# Designing a minibinder for a plant arsenate reductase

The target is arsenate reductase (glutathione/glutaredoxin) from Mesangiospermae.

Target sequence: MARKGVSYVSAAQLVSLSGDPRVAIVDVRDEERSYDGHIAGSHHYASDAFAERMPDLVQATAAKETLVFHCALTKVRGPSCAQMFHDYLTEAKEESGVKNIMVLERGFNGWELSGRPVCRCKEAPCKGACS

Starting binder sequence: GEEEEENLSLEELKEQIKMAESNMKFYFIMFLILAKKNGGKYTAAMKKYFEKFIASMKLEKILKRRLKKQQ

Co-folded model of the target and the binder:
Amino acid sequence: MARKGVSYVSAAQLVSLSGDPRVAIVDVRDEERSYDGHIAGSHHYASDAFAERMPDLVQATAAKETLVFHCALTKVRGPSCAQMFHDYLTEAKEESGVKNIMVLERGFNGWELSGRPVCRCKEAPCKGACS
Amino acid sequence: GEEEEENLSLEELKEQIKMAESNMKFYFIMFLILAKKNGGKYTAAMKKYFEKFIASMKLEKILKRRLKKQQ
């Protein structure tokens, strides 16, 4: 079955996925990450520079099979960057183990409103040990 | 579609302009990557990305004009 597009996941589904070390979360927010915190372990690839940084993202996620993209509400930036990355991997024939590209429903704001934990560390990338 | 979105909020319109600029950049980058891989020969895939680049540029102009009207 050929991969055709980007799928959506709920915050609850993302929690389940986060137990798998082959899953990476990609935060495409711009300044909001510094003010609002972030999901633990997430990689920051701001949408306004996303296209230039796609090769770096391939390297940063070399061991990953699933990427979950999000922005604040996941209406424009998150889905767009996910689609860009999908097209990049497909058209440029990049060697990548990524099989699934997903988008977090309702973004970071939905994650936070559902009561799930928020990390405020300043590490890049976040190592996931935040409290 | 597009004509029915004339009532976009100011913030939604600004975000769409930013994404149009990002798309322009992405499509041009894809065009260059494919050109390098194809030894400089023009292919159907390259034509597709060049057309998408032009379309995004036109969309950006439309959105910027709409932004001026709302201000």
């Amino acid at each position: 079955m050929a991969r055709k597009g980007v799928s959506y996941v709920s915050a609850a589904q993302l929690v389940s996925l986060s137990g798998d070390p082959r899953v990476a979360i990609v935060d495409v927010r711009d300044e909001e990450r510094s003010y609002d915190g972030h999901i633990a372990g997430s990689h920051h690839y701001a949408s306004d520079a996303f296209a230039e940084r796609m090769p770096d993202l391939v390297q940063a996620t070399a061991a990953k099979e699933t990427l979950v993209f999000h922005c604040a509400l996941t209406k424009v930036r998150g889905p767009s960057c996910a689609q860009m990355f999908h097209d990049y991997l497909t058209e440029a024939k990049e060697e990548s183990g990524v099989k699934n590209i997903m988008v977090l429903e309702r973004g970071f704001n939905g994650w936070e409103l559902s009561g799930r934990p928020v990390c405020r560390c300043k590490e890049a990338p976040c190592k996931g040990a935040c409290s | 579609g597009e004509e029915e979105e004339e009532n976009l909020s100011l913030e939604e319109l600004k975000e769409q302009i930013k994404m149009a600029e990002s798309n322009m950049k992405f499509y041009f980058i894809m065009f260059l990557i494919l050109a390098k891989k194809n030894g400089g020969k023009y292919t159907a895939a390259m034509k597709k990305y060049f057309e998408k680049f032009i379309a995004s540029m036109k969309l950006e102009k439309i959105l910027k004009r709409r932004l001026k009207k709302q201000q």

Every structure and effect described here comes from computational prediction rather than measurement.

## The middle of the first helix

The first variant, F26Y + I33V + K37A, is compared with the starting design, our initial reference. On the binder's first helix, Phe26 packs against the target's Ala51, Met54 and Met84, Ile33 rests on Tyr88 and Ala92, and Lys37 hydrogen-bonds to the Ala92 backbone. The modelled interaction gets weaker. Tyr26 and Val33 keep the same partners, but Ala37 only grazes the target's Glu91. The lost hydrogen bond may matter, though no edit is isolated.

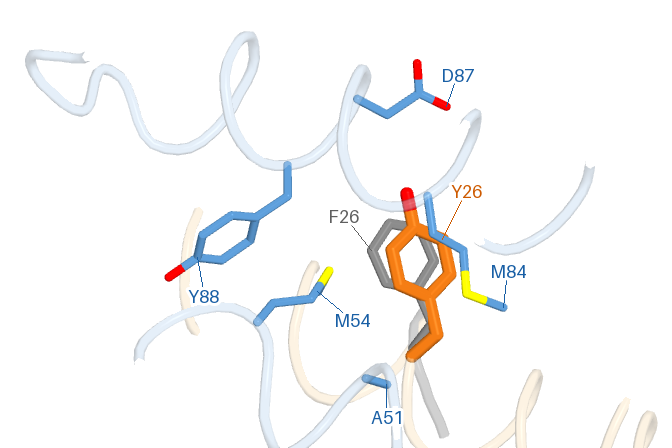
F26Y beside target Ala51, Met54, Met84, Asp87 and Tyr88, with the old side chain gray, the new one orange and target residues blue. Throughout, dashed lines are the polar contacts of just the one model drawn; some don't hold up in repeat predictions, and the text doesn't count them.

E15Q + K25R + F26K alters Phe26 and two charged binder residues. Glu15 forms a salt bridge with the target's Arg77, while Lys25 pairs with Glu52 and hydrogen-bonds to the Asp48 backbone. Predicted binding weakens sharply, and no reliable pose emerges. Removing a salt bridge and putting charge among methionines could both contribute.

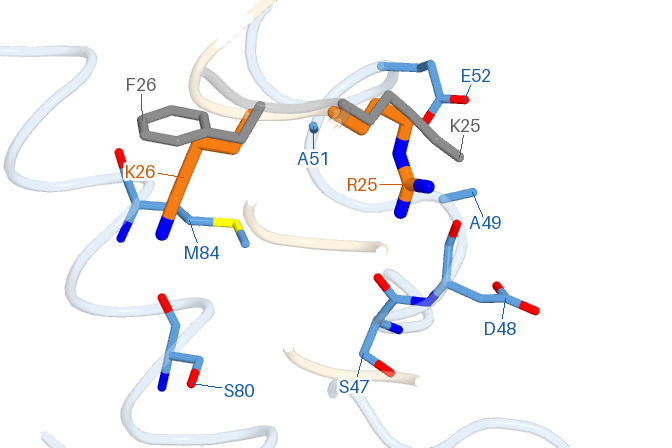
F26K and K25R laid onto the reference pose, near target Asp48, Ala51, Glu52 and Met84.

F26E changes only the binder's ring against the target's Ala51, Met54 and Met84. It is predicted to weaken binding greatly, leaving the binder's placement uncertain. A carboxylate probably pays heavily for shedding water on this nonpolar patch.

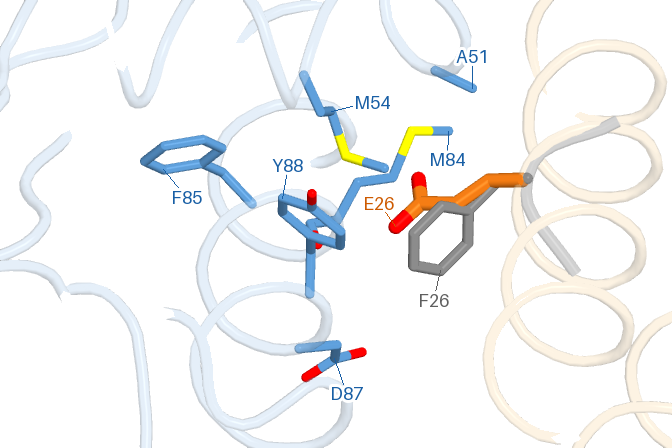
F26E laid onto the reference pose, near target Ala51, Met54 and Met84.

N23K replaces a binder asparagine that just brushes the target's Met84. The modelled interaction is essentially unchanged. Lys23 only skims the target's Ser80 and Met84, and small packing gains and losses elsewhere may cancel.

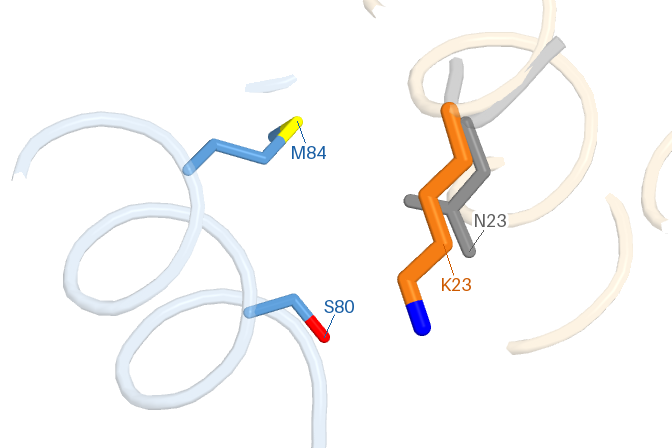
N23K beside target Ser80 and Met84.

E21R reverses the charge of a binder residue with no lasting target contact. This edit is predicted to strengthen binding, and the variant becomes the reference. Arg21 makes no steady contact either. The binder's Glu15 now packs against the target's Arg77, and Phe26 leaves Ala51, but these shifts do not clearly explain the gain. A longer-range attraction to the target's acidic residues is one possibility.

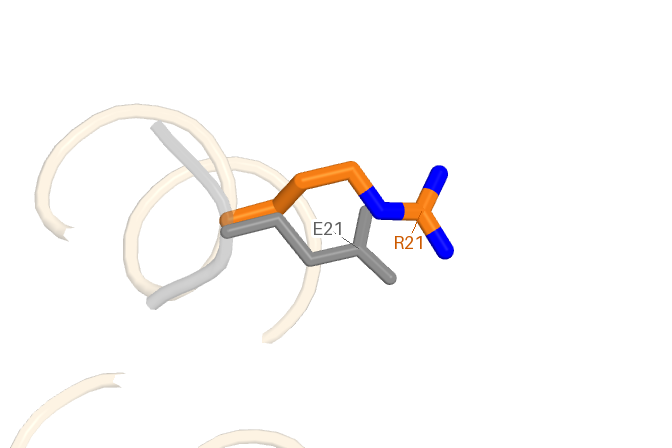
E21R, with no target residue close enough to draw.

## Polar contacts and neighboring packing

K25H + I29V + K48Q is built on the new reference, which carries Arg21. The binder's Lys25 holds the target's Asp48 and Glu52, Ile29 packs on Ala51 and Glu52, and Lys48, on the second helix, pairs with Glu91. The modelled interaction becomes much weaker. His25 merely rests on the target's Glu52, while Val29 and Gln48 lose steady contact. Giving up salt bridges and packing together is the likely cause.

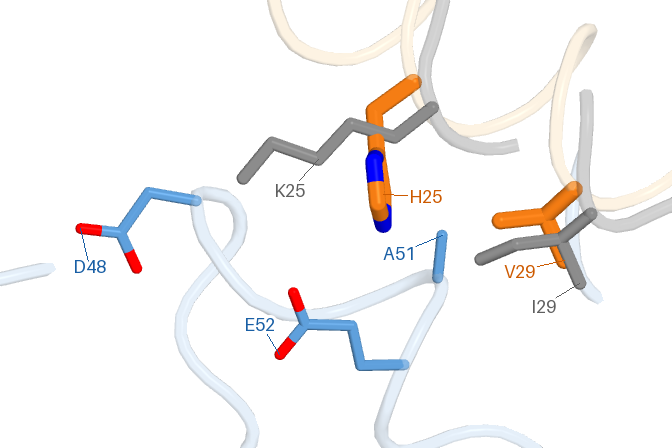
K25H and I29V near target Asp48, Ala51 and Glu52.

In N23F + F26G + K37Y, the binder's Asn23 starts at the edge of the target's Met84, Phe26 on Met54 and Met84, and Lys37 at the Ala92 backbone. Predicted binding stays about level. The pose shifts: Phe23 packs on the target's Arg77, Ser80 and Cys81, Tyr37 lies on Ala92, and the binder's Tyr27 and Met30 reach Met84. This new packing may offset the missing ring and the loss of the binder's Glu15 salt bridge. The reference is retained.

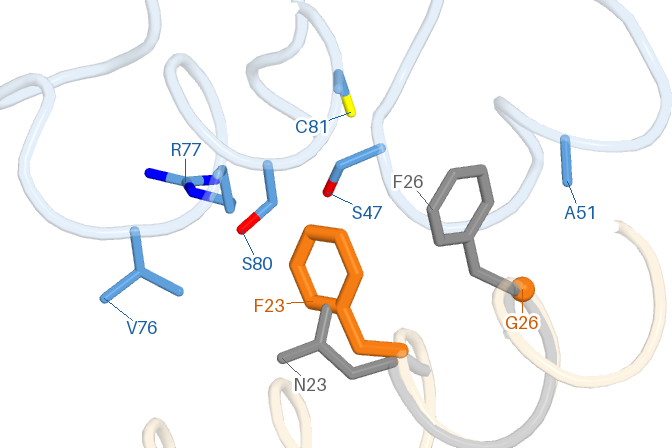
N23F and F26G, with the old binder laid onto the new pose, near target Ala51, Arg77, Ser80 and Cys81.

K37E swaps the binder lysine that donates a hydrogen bond to the target's Ala92 backbone. Binding is predicted to weaken severely, with no dependable pose. Glutamate cannot donate that bond, and its charge may be repelled by the target's nearby Glu91.

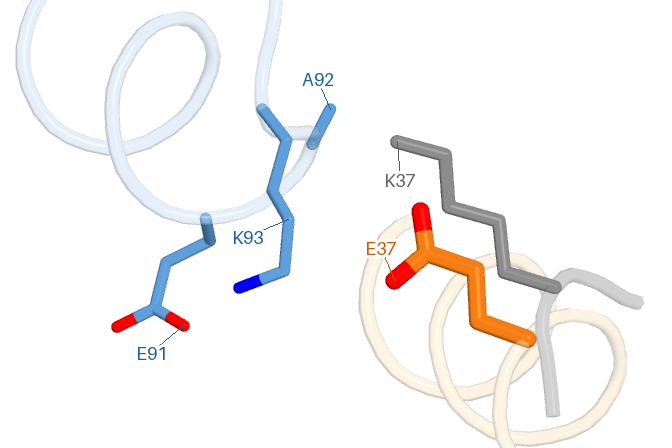
K37E beside target Glu91, Ala92 and Lys93.

K37R changes the same Ala92-bound lysine while keeping its charge. The modelled interaction weakens. Arg37 bonds to the backbone of the target's Glu91 instead, suggesting that side-chain geometry matters here and positive charge alone is insufficient.

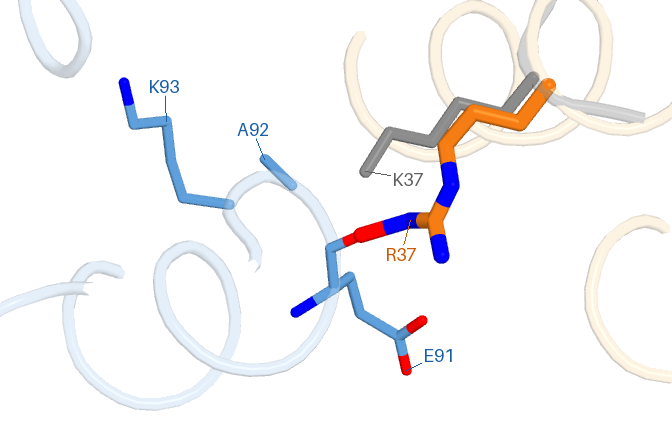
K37R beside target Glu91, Ala92 and Lys93.

## Packing along both helices

K18P + M19L + Y49R edits the binder's Lys18, which has no steady partner, Met19, which packs on the target's Val76 and Arg77, and Tyr49, which lies against Glu91. Predicted binding falls steeply, and the complex cannot be placed with confidence. Proline may disrupt the first helix, although either packing change could also be responsible.

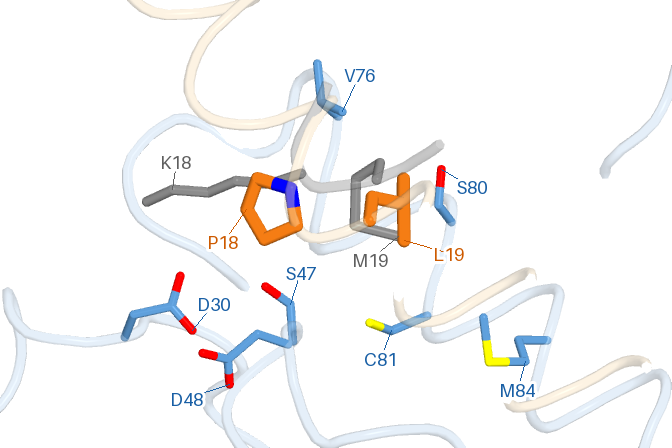
M19L and K18P near target Asp30, Asp48, Val76 and Ser80.

F26W enlarges the binder's ring against the target's Met54 and Met84. The modelled interaction is far weaker and yields no trustworthy pose. Tryptophan is probably too bulky for this site, so hydrophobicity alone does not make a fit.

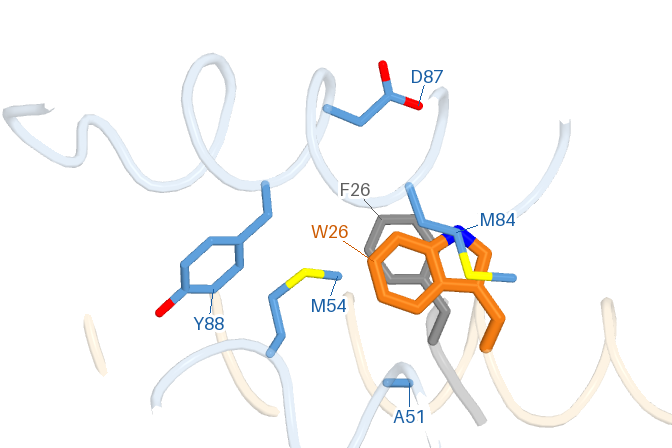
F26W beside target Met54, Met84 and Tyr88.

K18H replaces the binder's unpartnered Lys18 by itself. It makes little difference to predicted binding, and the reference stays. His18 hydrogen-bonds to the target's Ser47 and packs on Asp48 and Arg77. Such polar contacts may only repay the cost of displacing water.

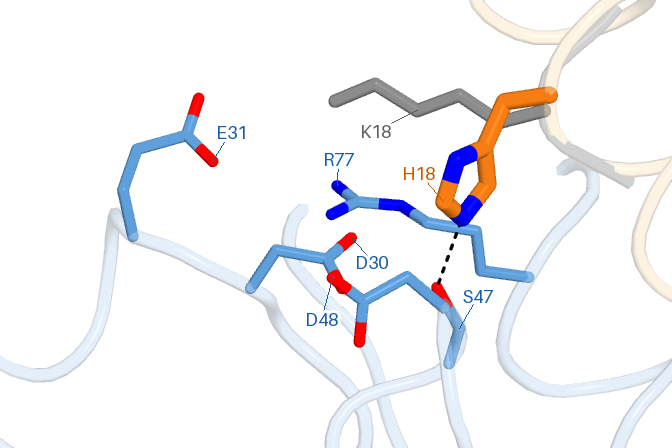
K18H beside target Ser47, Asp48 and Arg77.

E15A + K25R + F26M changes the binder's contacts with the target's Val76 and Arg77 (Glu15), Asp48 and Glu52 (Lys25), and Met54 and Met84 (Phe26). The combination is predicted to weaken binding. In a shifted pose, Arg25 preserves the lysine's bonds, but Ala15 loses contact and Met26 keeps only the target's Met84. The losses at positions 15 and 26 are the likelier causes.

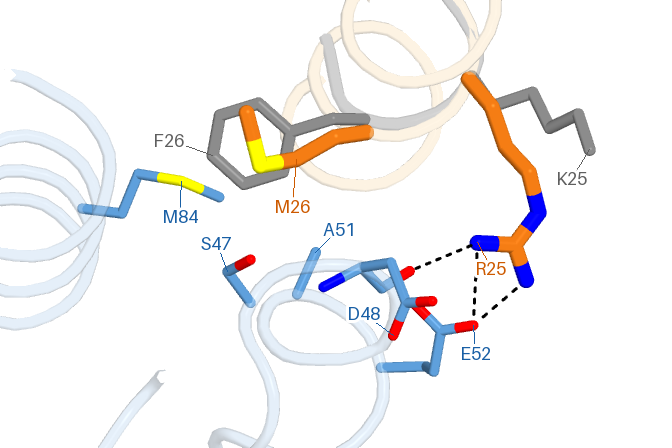
F26M and K25R, with the old binder laid onto the new pose, near target Asp48, Glu52 and Met84.

## Around the target's Glu91 and Ala92

I29V + K37F + K48L shortens the binder's Ile29, which rests on the target's Ala51 and Glu52, and replaces the lysines bonded to Ala92 and Glu91. A large drop in predicted binding follows, with no credible pose. Neither phenylalanine nor leucine can supply the lysines' polar bonds, which may explain part of it.

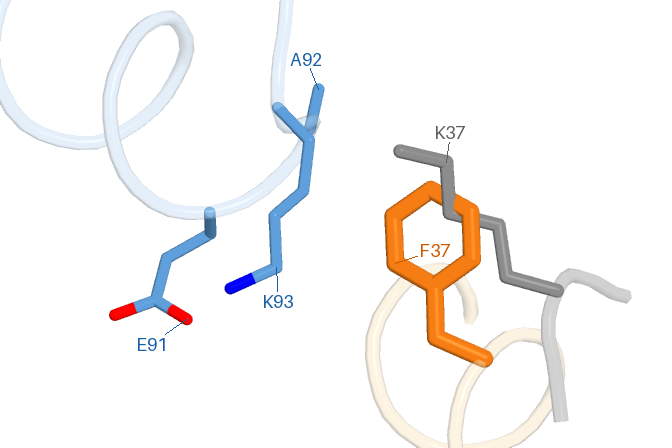
K37F beside target Glu91, Ala92 and Lys93.

K25H + K37Q + Y49R alters the binder residues that meet the target's Asp48 and Glu52, Ala92, and Glu91, respectively. The modelled interaction weakens greatly, and the pose is unresolved. K25H and Y49R each appeared in an earlier, much weaker variant, which makes them suspects without separating their effects.

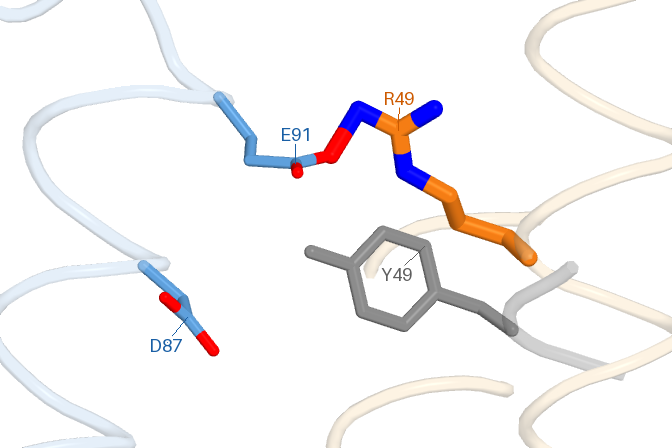
Y49R beside target Asp87 and Glu91.

## The edges of the interface

K18I + N23D + K48E changes the binder's unpartnered Lys18, Asn23 beside the target's Met84, and Lys48, which pairs with Glu91. Binding is predicted to weaken. Ile18 packs on the target's Asp30 and Asp48, Asp23 still grazes Met84, and Glu48 loses the salt bridge. All three edits make the binder more negative, which may suit these acidic surroundings poorly.

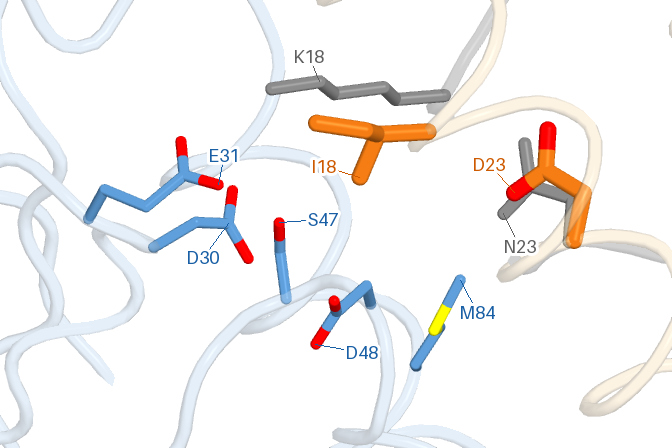
K18I and N23D near target Asp30, Asp48 and Met84.

N23D alone isolates the binder position that brushes the target's Met84. Again the modelled interaction gets weaker, so this edit could account for some of the preceding loss. Asp23 has no steady contact. Since lysine was tolerated here, negative charge or aspartate's low helix propensity may be the problem.

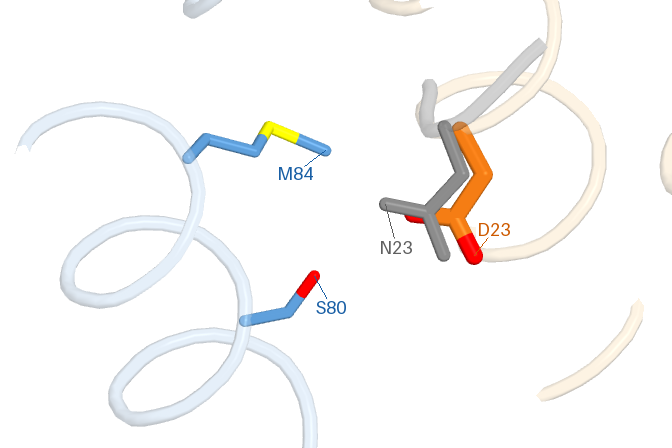
N23D beside target Ser80 and Met84.

E12D + Q16E + K25F replaces the binder's Glu12, which lacks a steady partner, Gln16, which skims the target's Val76, and Lys25, bonded to Asp48 and Glu52. Predicted binding is much weaker. Asp12 gains a salt bridge to the target's Lys75, Glu16 packs on Val76, and Phe25 lies on Ala51. These gains apparently cannot make up for the lysine's bonds and the packing lost by the binder's Ile29 and Ile33.

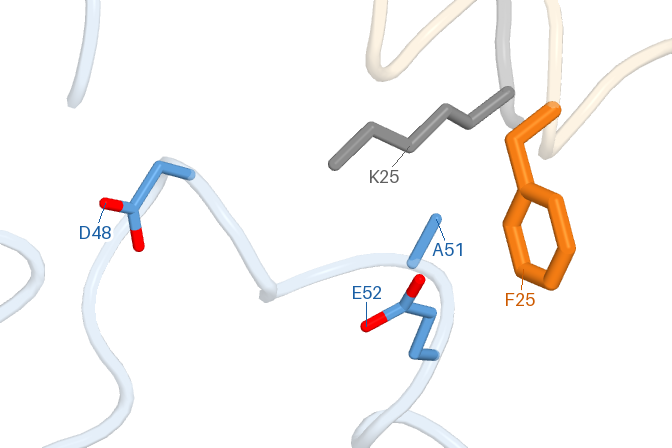
K25F beside target Asp48, Ala51 and Glu52.

S22V + K37Q + A45L edits the binder's Ser22 and Lys37, hydrogen-bonded to the backbones of the target's Ser47 and Ala92, and Ala45, which makes no steady contact. The modelled interaction gets stronger, and this variant becomes the reference. Val22 packs on the target's Asp48 and Met84, Gln37 keeps the Ala92 bond, and Leu45 reaches Glu91. Added packing with that bond preserved is a plausible reason, though the individual contributions are unknown.

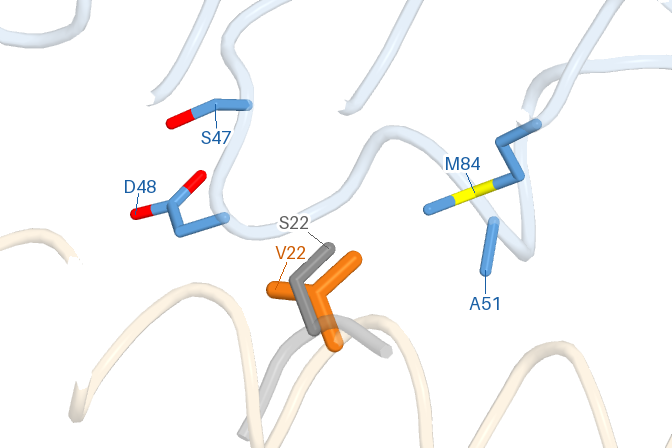
S22V beside target Ser47, Asp48, Ala51 and Met84.

## What the predictions favor

The best design carries E21R + S22V + K37Q + A45L. It has a confidently modelled interface and is predicted to bind far more strongly than the starting design.

Final binder sequence: GEEEEENLSLEELKEQIKMARVNMKFYFIMFLILAKQNGGKYTALMKKYFEKFIASMKLEKILKRRLKKQQ

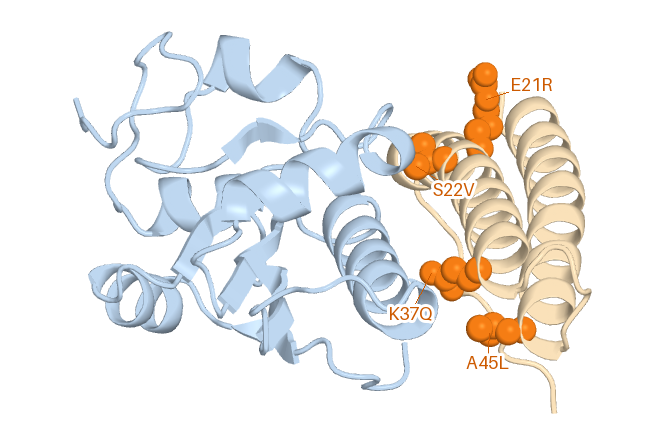
The final complex, with the target pale blue, the binder pale orange and the changed side chains as orange spheres.

The predictions favor a nonpolar center fitted to the target's Met54, Met84 and Tyr88. Phenylalanine suits binder position 26, supported by Val22 and Met30, while Met19 and Ile29 extend the packing to the target's Val76 and Ala51. Glycine at 26 is tolerated only in a variant with other edits and a shifted pose.

Around this center, the favored design matches charges: binder Glu15 with target Arg77, Lys25 with Glu52, and Lys48 with Glu91, although these positions are only varied in combination. Position 37 favors a donor that reaches the target's Ala92 backbone, such as lysine or glutamine. Leu45 and Tyr49 pack against the target's Glu91, and arginine is preferred to glutamate at binder position 21 despite making no steady contact.

The predictions argue against glutamate or tryptophan at binder position 26, aspartate at 23, glutamate or arginine at 37, and combinations that sacrifice the existing salt bridges.